User: The target is ribose-5-phosphate isomerase B from the Bacteroidota/Chlorobiota group.

Target sequence: MKRKIAIAADHAGYEYKEIVKNFLSEKFDVQDFGTFSTNSVDYPDFVHPAATSVENGENELGILICGSGNGVQITANKHQKIRCALCWMPEIAVLARQHNDANMISMPARFISKEVAIEIAEKFLSTDFEGGRHQNRVDKIAVC

Starting minibinder: MTSREQQFRGIEAALKLVEADPDISAAERKEVKALKKRLGEVRKAKKSPSYEADGDAYEDEFVAFLSRYYAEHQ

Here is the predicted structure of the unmutated complex.
């Protein structure tokens, strides 16, 4: 069975979302929460259902894209079980998985190439959490 | 699966989440039920010559609903 992945973007990230989706479609079961065109939208409307789907286990991991990556990251991190890392290069995505057990990433479409976005997504989805001492720190992130 | 099918699966998941909201209004619940019914109709018509246009129109309706929903449930 293919691993289930959530993806979402606002209008600024729409083109990058479609490119990343196409790259992932052969190996992953991708649910696309929107947006679905370049028409201007409010990014939280699409981030919230995507983040909830990762939070409740419907999707294993999630990828969010907007202009700077910040708004979607901030919105996702309002969800108690979400650890969303802003990634602008592949090495950051590797560390986000290895050290921080990130279950979502955000990408800044205005500041990275399409090729870098694909590589970030690939590294994020192919890298495992290391556990060990990192587990202790991760367990302290969420507030009640 | 196609990009359109990935979008429809995401919409279906989002509608289920909205429908499960304990604070959903009766009017919103009626809109969600209508959107779920229309999703089934659009998905079934994948061989129609208007399939892509109908999908686009449906997605616009869903996006408009979602925008209103989150504005009202802040």
């Amino acid at each position: 069975m293919k691993r289930k992945i959530a993806i979402a973007a606002d209008h600024a990230g729409y083109e990058y979302k479609e490119i990343v989706k196409n790259f992932l479609s052969e190996k992953f079961d991708v649910q696309d929460f929107g947006t679905f065109s370049t028409n201007s939208v409010d990014y939280p409307d699409f981030v919230h259902p995507a983040a909830t789907s990762v939070e409740n286990g419907e999707n294993e991991l999630g990828i969010l894209i907007c202009g700077s990556g910040n708004g979607v990251q901030i919105t996702a991190n309002k969800h108690q079980k979400i650890r969303c890392a802003l990634c602008w290069m592949p090495e950051i995505a590797v560390l986000a998985r290895q050290h921080n057990d990130a279950n979502m990433i955000s990408m800044p479409a205005r500041f990275i190439s399409k090729e870098v976005a694909i590589e970030i997504a690939e590294k994020f989805l192919s890298t495992d959490f290391e556990g060990g001492r990192h587990q202790n720190r991760v367990d302290k992130i969420a507030v009640c | 699966m196609t990009s359109r099918e990935q979008q429809f699966r995401g919409i279906e998941a989002a509608l289920k989440l909205v429908e499960a909201d304990p604070d959903i209004s009766a009017a919103e619940r009626k809109e969600v039920k209508a959107l779920k019914k229309r999703l089934g109709e659009v998905r079934k018509a994948k061989k129609s010559p208007s399939y892509e246009a109908d999908g686009d129109a449906y997605e616009d309706e869903f996006v408009a609903f979602l925008s209103r929903y989150y504005a009202e449930h802040q």

Advisor: All structures and effects here are computed, with each call resting on a model's assessment of the interface and none on lab measurement.

User: The binder's Glu59, in helix 3, lies against the target's Phe36. What does E59R do?

Advisor: Predicted binding is far weaker, and the mutant has no reliable placement on the target. Reversing the charge or lengthening the side chain may be responsible, but the original contact doesn't settle which.

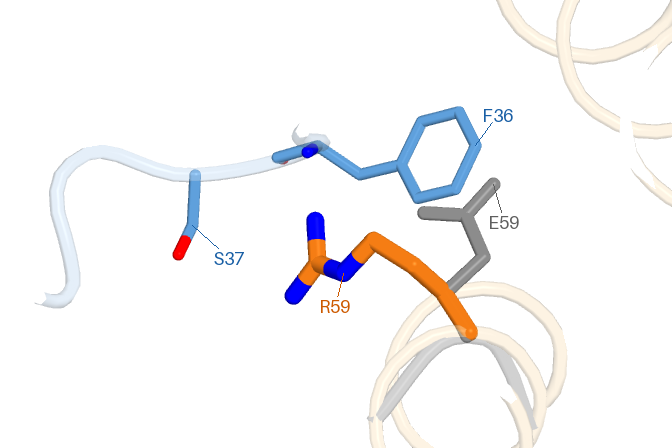
E59R overlaid on the earlier pose near Phe36 and Ser37, with the old side chain gray, the new one orange and target residues blue. Only one of the repeated predictions is pictured each time, with dashes for its possible hydrogen bonds; the description keeps to bonds found in a majority of the models.

User: In helix 1, Gln7 touches the target's Asp32 and Phe36. How about Q7R?

Advisor: It ranks higher and becomes the working design. Arg7 keeps both contacts, forms a salt bridge with the target's Glu18, and hydrogen-bonds to Tyr14 and the Phe36 backbone. These polar links probably outweigh its closeness to the like-charged Lys21.

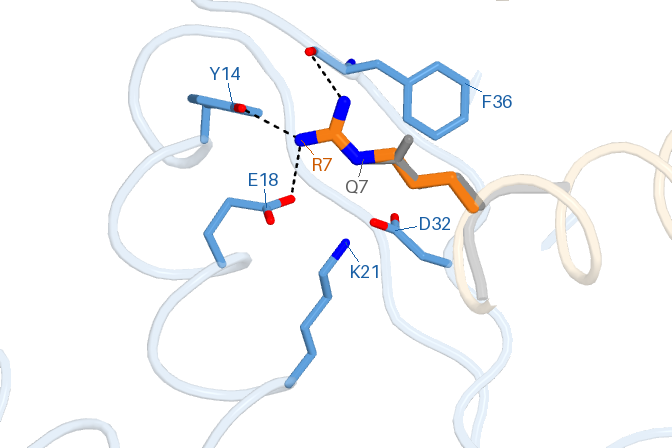
Q7R among the target's Tyr14, Glu18, Lys21, Asp32 and Phe36.

User: Leu66 in helix 3 rests on the target's Asp45 and Phe46. What happens with L66F?

Advisor: Predicted affinity is much lower, with no convincing complex. Phenylalanine is also hydrophobic, but its rigid ring may not fit where leucine does.

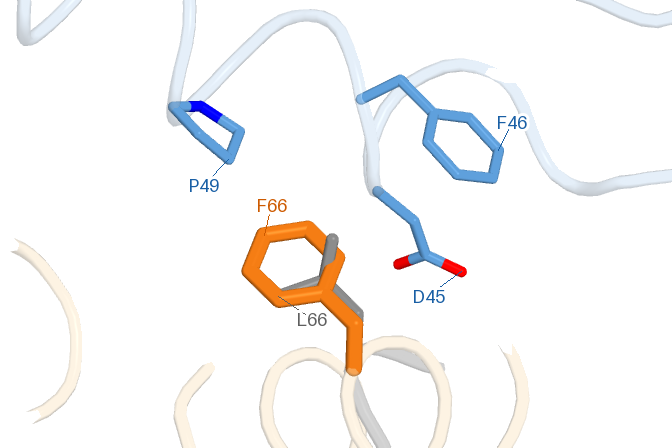
L66F beside the target's Asp45, Phe46 and Pro49.

User: One turn along, Tyr70 meets the target's Asp45, His48 and Pro49. And Y70P?

Advisor: That ranks far lower, and the model cannot dock it with confidence. Proline removes a broad aromatic surface and tends to disrupt helices, either of which could be costly.

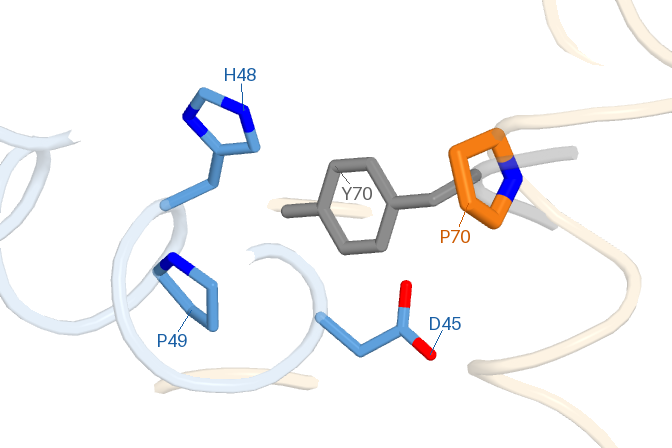
Y70P laid onto the earlier pose, by the target's Asp45, His48 and Pro49.

User: Met1, in the opening loop, only grazes the target's Ser25, Asp29 and Val30. Does M1F matter?

Advisor: Predicted binding is essentially unchanged, so Met1 stays. Phe1 just brushes Ser25 and Asp29, apparently too lightly to make a difference.

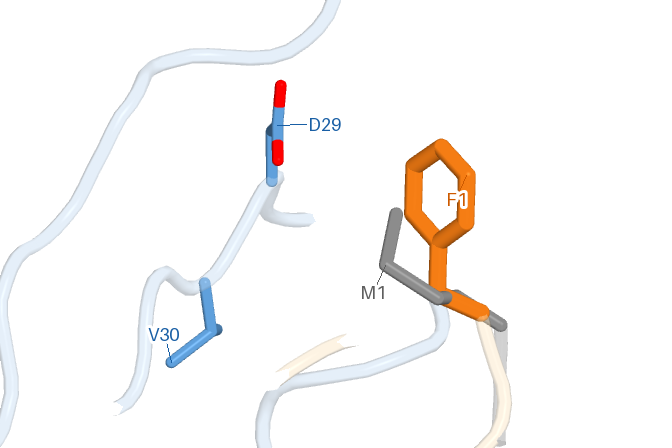
M1F near the target's Asp29 and Val30.

User: Ala14 in helix 1 sits against the target's Phe33 and Pro49. What about A14P?

Advisor: Predicted affinity is far lower. Pro14 keeps both contacts, and the binder's Gln6 and Arg9 gain hydrogen bonds. However, Leu66 loses the target's Phe46, and Tyr70 loses His48 and Pro49. Proline may distort helix 1 enough to shift how helix 3 lands.

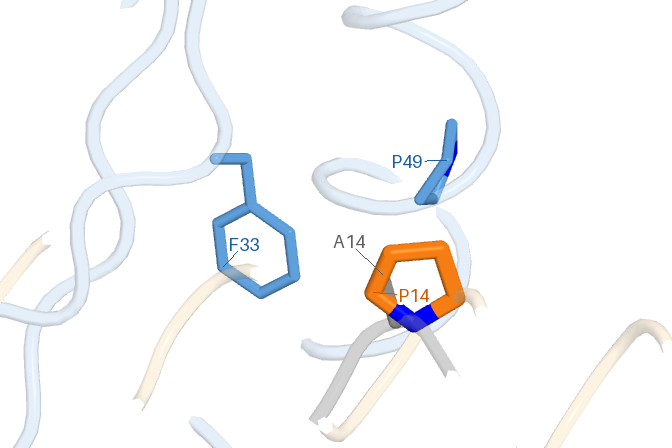
A14P with the target's Phe33 and Pro49.

User: Arg7 carries that polar network around the target's Glu18. What if R7E reverses its charge?

Advisor: The mutant ranks about the same, and Arg7 is retained. Glu7 still touches the target's Asp32 and Phe36 and now pairs with Lys21, though it lies near the like-charged Glu18 and Asp32. The binder's Gln6 also gains a hydrogen bond to the target's Ser25. This mixed patch seems to offer either charge a partner.

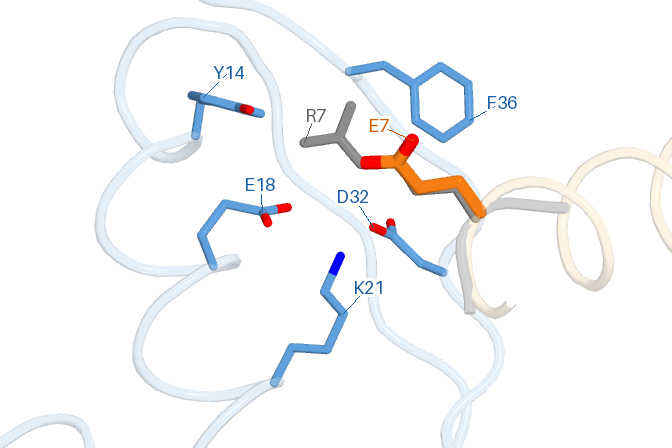
R7E among the target's Tyr14, Glu18, Lys21, Asp32 and Phe36.

User: And R7M, in place of the arginine that bonds to the target's Tyr14 and Glu18?

Advisor: Binding is predicted to be much weaker, and no dependable pose emerges. Methionine is long and flexible, but it probably lacks the polar tip this patch calls for.

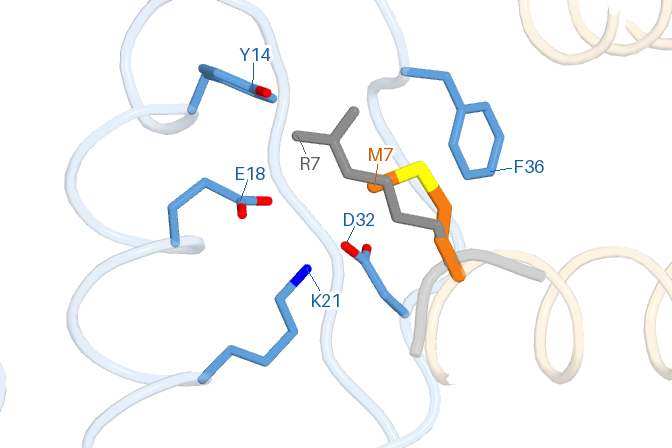
R7M with the target's Tyr14, Glu18, Lys21, Asp32 and Phe36.

User: Phe62 in helix 3 leans on the target's Phe36. How does F62M fare?

Advisor: It ranks lower. Met62 makes no consistent target contact, and the binder's Arg7 now sits near the target's like-charged Lys17. Losing the contact between the two rings is the likely cost.

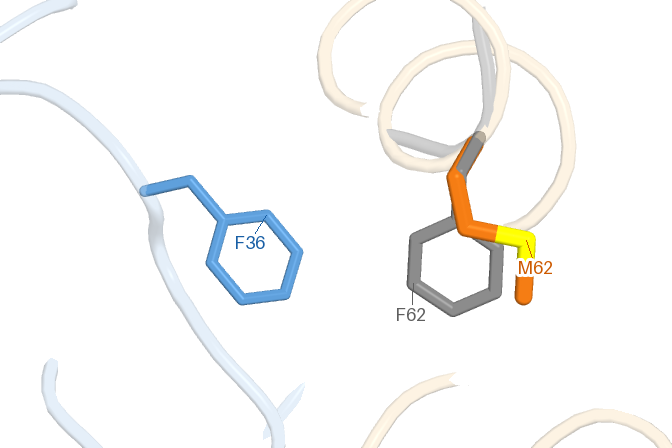
F62M next to the target's Phe36.

User: Back at Arg7, with its salt bridge to the target's Glu18, what does R7I give?

Advisor: Much lower predicted affinity, and an uncertain binding position. Isoleucine's short, branched hydrocarbon offers the surrounding charges no partner, which likely explains the drop.

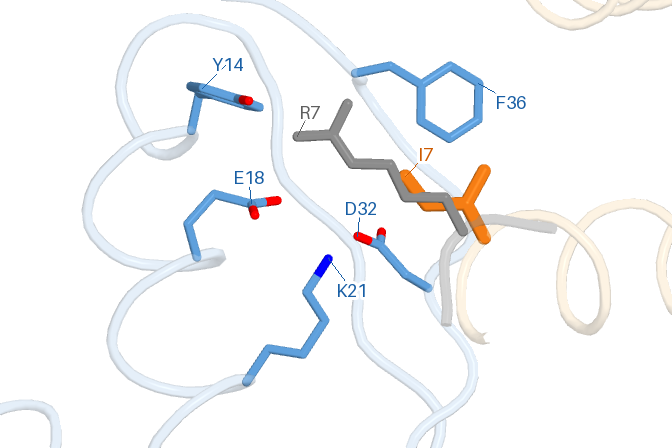
R7I amid the target's Tyr14, Glu18, Lys21, Asp32 and Phe36.

User: Gln6 in helix 1 touches the target's Lys21 and shares a backbone hydrogen bond with Asp32. What about Q6S?

Advisor: Predicted binding is stronger, so Ser6 joins Arg7 in the working design. It keeps the backbone link and adds a hydrogen bond to the backbone of the target's Val30, while the binder's Met1 settles against Asp29. A short hydroxyl side chain seems well suited to this strand's edge.

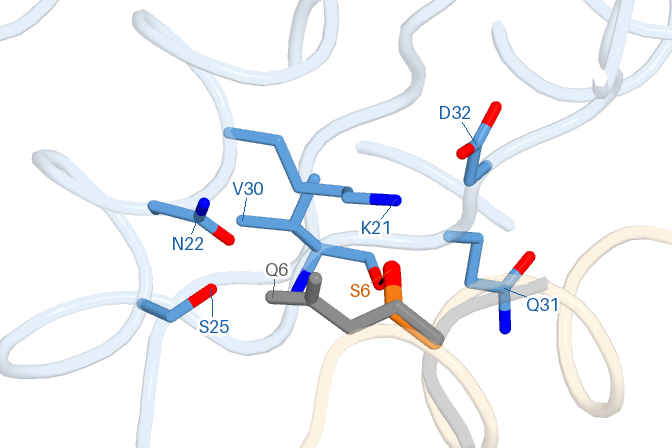
Q6S with the target's Lys21, Asn22, Ser25, Val30, Gln31 and Asp32.

User: What does A14L do to the alanine facing the target's Phe33 and Pro49?

Advisor: It ranks much lower, without a trustworthy bound structure. Leucine generally suits helices, so crowding is the more plausible problem.

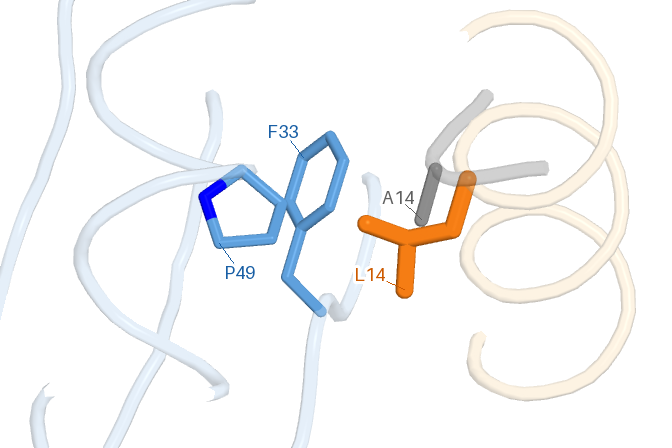
A14L beside the target's Phe33 and Pro49.

User: Met1 now rests against the target's Asp29 and Val30. And M1W?

Advisor: Predicted affinity is lower. Trp1 touches and hydrogen-bonds to Asp29 but no longer meets Val30. The bulky ring may fit awkwardly, though the contacts don't clearly explain the result.

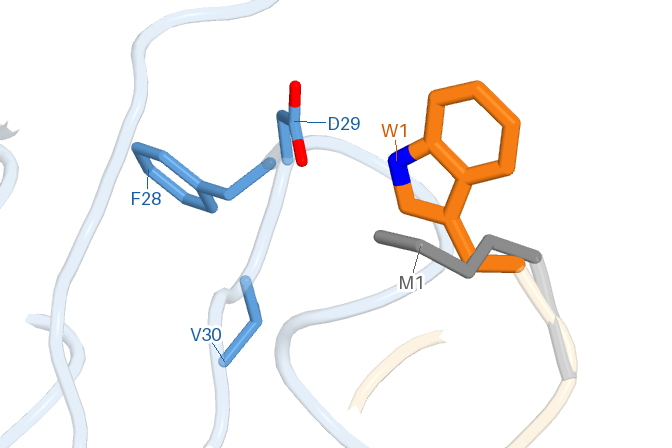
M1W near the target's Phe28, Asp29 and Val30.

User: Arg9 in helix 1 forms a salt bridge with the target's Asp29. What follows from R9Q?

Advisor: Predicted binding holds about level, and Arg9 stays. Gln9 lies against the target's Gln31 instead. The binder's Ser6 and Arg7 gain polar links to the target's Asp32, while Ala14 loses touch with Phe33. These shifts may offset one another, and the original salt bridge looks dispensable.

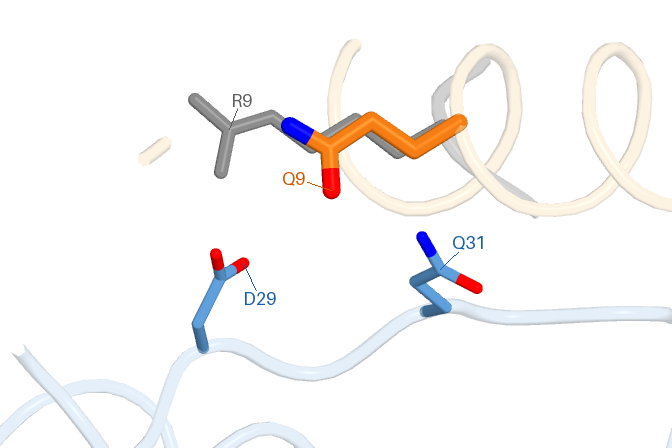
R9Q with the target's Asp29 and Gln31.

User: How about A14T, at the alanine beside the target's Phe33 and Pro49?

Advisor: This mutant ranks higher, and the working design now carries Ser6, Arg7 and Thr14. Threonine touches only Pro49, while Ser6 gains a hydrogen bond to the backbone of the target's Asp32. A little extra bulk may seat helix 1 better, although the local contacts alone don't show why.

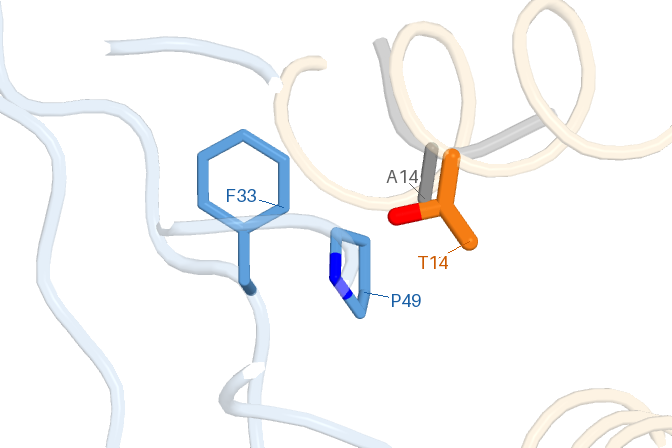
A14T beside the target's Phe33 and Pro49.

User: Val63 in helix 3 nestles against the target's Phe36 and Phe46. What happens with V63Y?

Advisor: Predicted affinity is far lower, and the model finds no secure arrangement. Tyrosine is probably too large for the space by those rings.

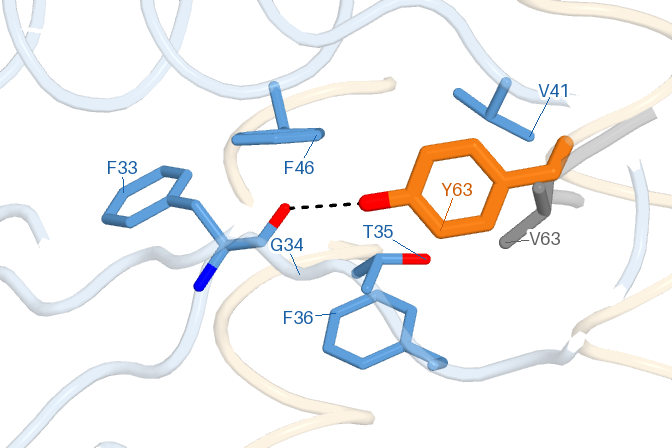
V63Y with the target's Phe33, Gly34, Thr35, Phe36, Val41 and Phe46.

User: Arg7 now forms salt bridges with both Glu18 and Asp32 on the target. What about R7Y?

Advisor: Predicted binding is weaker. Tyr7 hydrogen-bonds to the target's Tyr14 and Glu18 and still touches Asp32 and Phe36, but cannot form salt bridges. The binder's Ser6 trades its bond to the target's Val30 for one to Lys21, Ser3 loses Lys21, and Met1 leaves Asp29. The hydroxyl seems only a partial replacement for a charged tip.

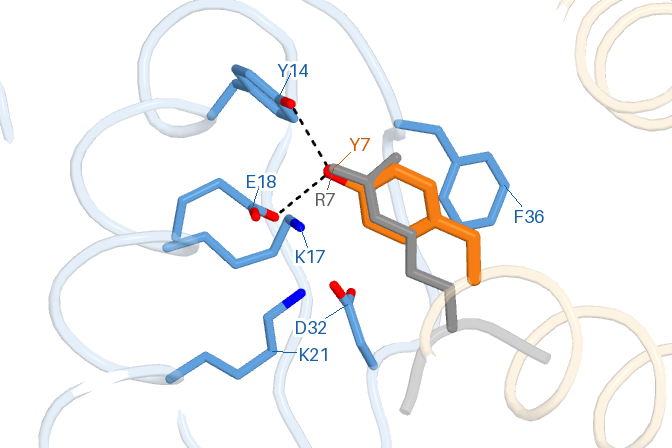
R7Y among the target's Tyr14, Lys17, Glu18, Lys21, Asp32 and Phe36.

User: And R7L, replacing the same arginine between the target's Glu18 and Asp32?

Advisor: It ranks far lower and cannot be placed reliably. Alongside methionine and isoleucine, this suggests that hydrophobic contact is not enough here.

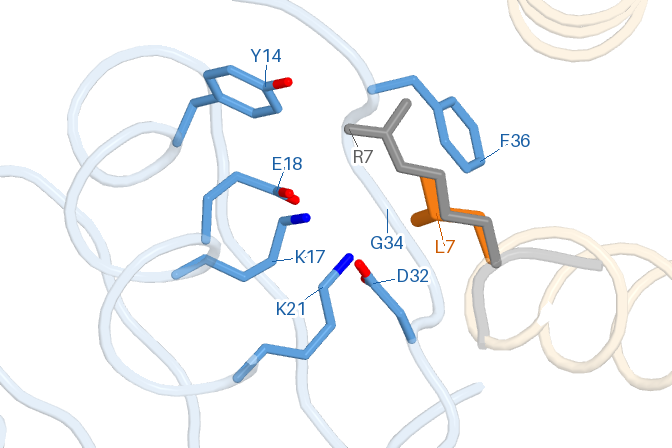
R7L with the target's Tyr14, Lys17, Glu18, Lys21, Asp32, Gly34 and Phe36.

User: Leu66 still lies on the target's Asp45 and Phe46. What does L66E do?

Advisor: Predicted binding is much weaker, with no well-defined complex. Glutamate would put a negative charge beside Asp45 and remove a hydrophobic partner for Phe46, and both probably hurt.

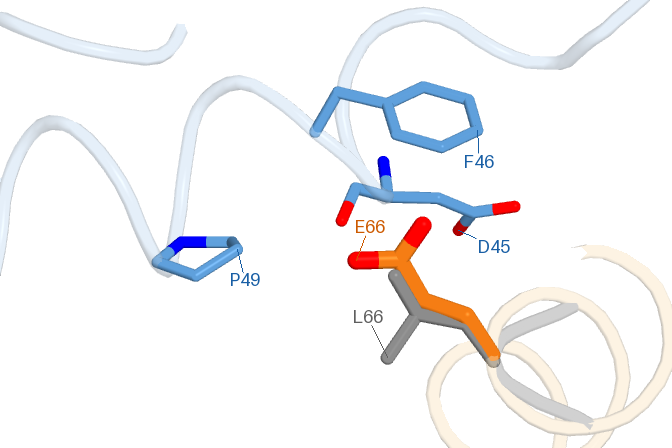
L66E overlaid on the earlier pose, near the target's Asp45, Phe46 and Pro49.

User: Which design comes out best overall?

Advisor: The one combining Q6S, Q7R and A14T. It ranks far higher than the start, and its interface is predicted with confidence.

Its sequence is: MTSRESRFRGIEATLKLVEADPDISAAERKEVKALKKRLGEVRKAKKSPSYEADGDAYEDEFVAFLSRYYAEHQ

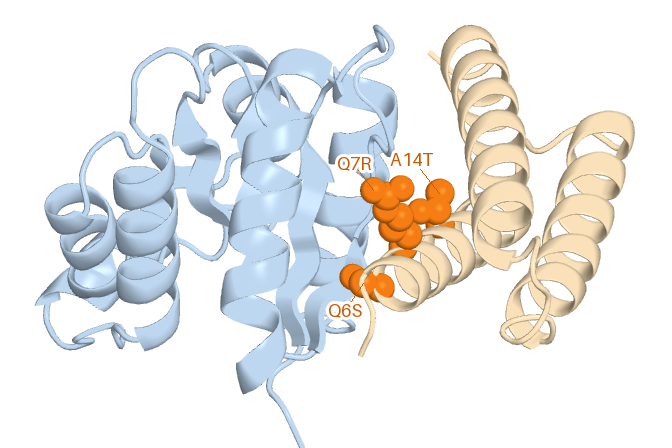
The final complex, with the target pale blue, the binder pale orange and side chains that differ from the start as orange spheres.

User: What does this target want from a binder?

Advisor: The predictions favor a polar anchor beside a closely fitted, largely hydrophobic surface. In the binder's helix 1, position 6 suits a small serine that bonds to the target's backbone at Val30 and Asp32. Position 7 does best with a charged side chain, arginine or glutamate, near the target's Glu18, Lys21 and Asp32. Position 14 favors a compact threonine against the target's Pro49.

In helix 3, they favor keeping Glu59 and aromatic Phe62 on the target's Phe36, small Val63 against Phe36 and Phe46, aliphatic Leu66 on Asp45 and Phe46, and broad Tyr70 over His48 and Pro49. The binder's Ser3, Ile11, Ala13 and Leu17 also make contact but are untested, while positions 1 and 9 allow some variation.

The predictions argue against proline at binder positions 14 and 70, nonpolar side chains at 7, and oversized ones at 1, 14, 63 and 66. They also disfavor arginine at 59 and a negative charge at 66, beside the target's Asp45.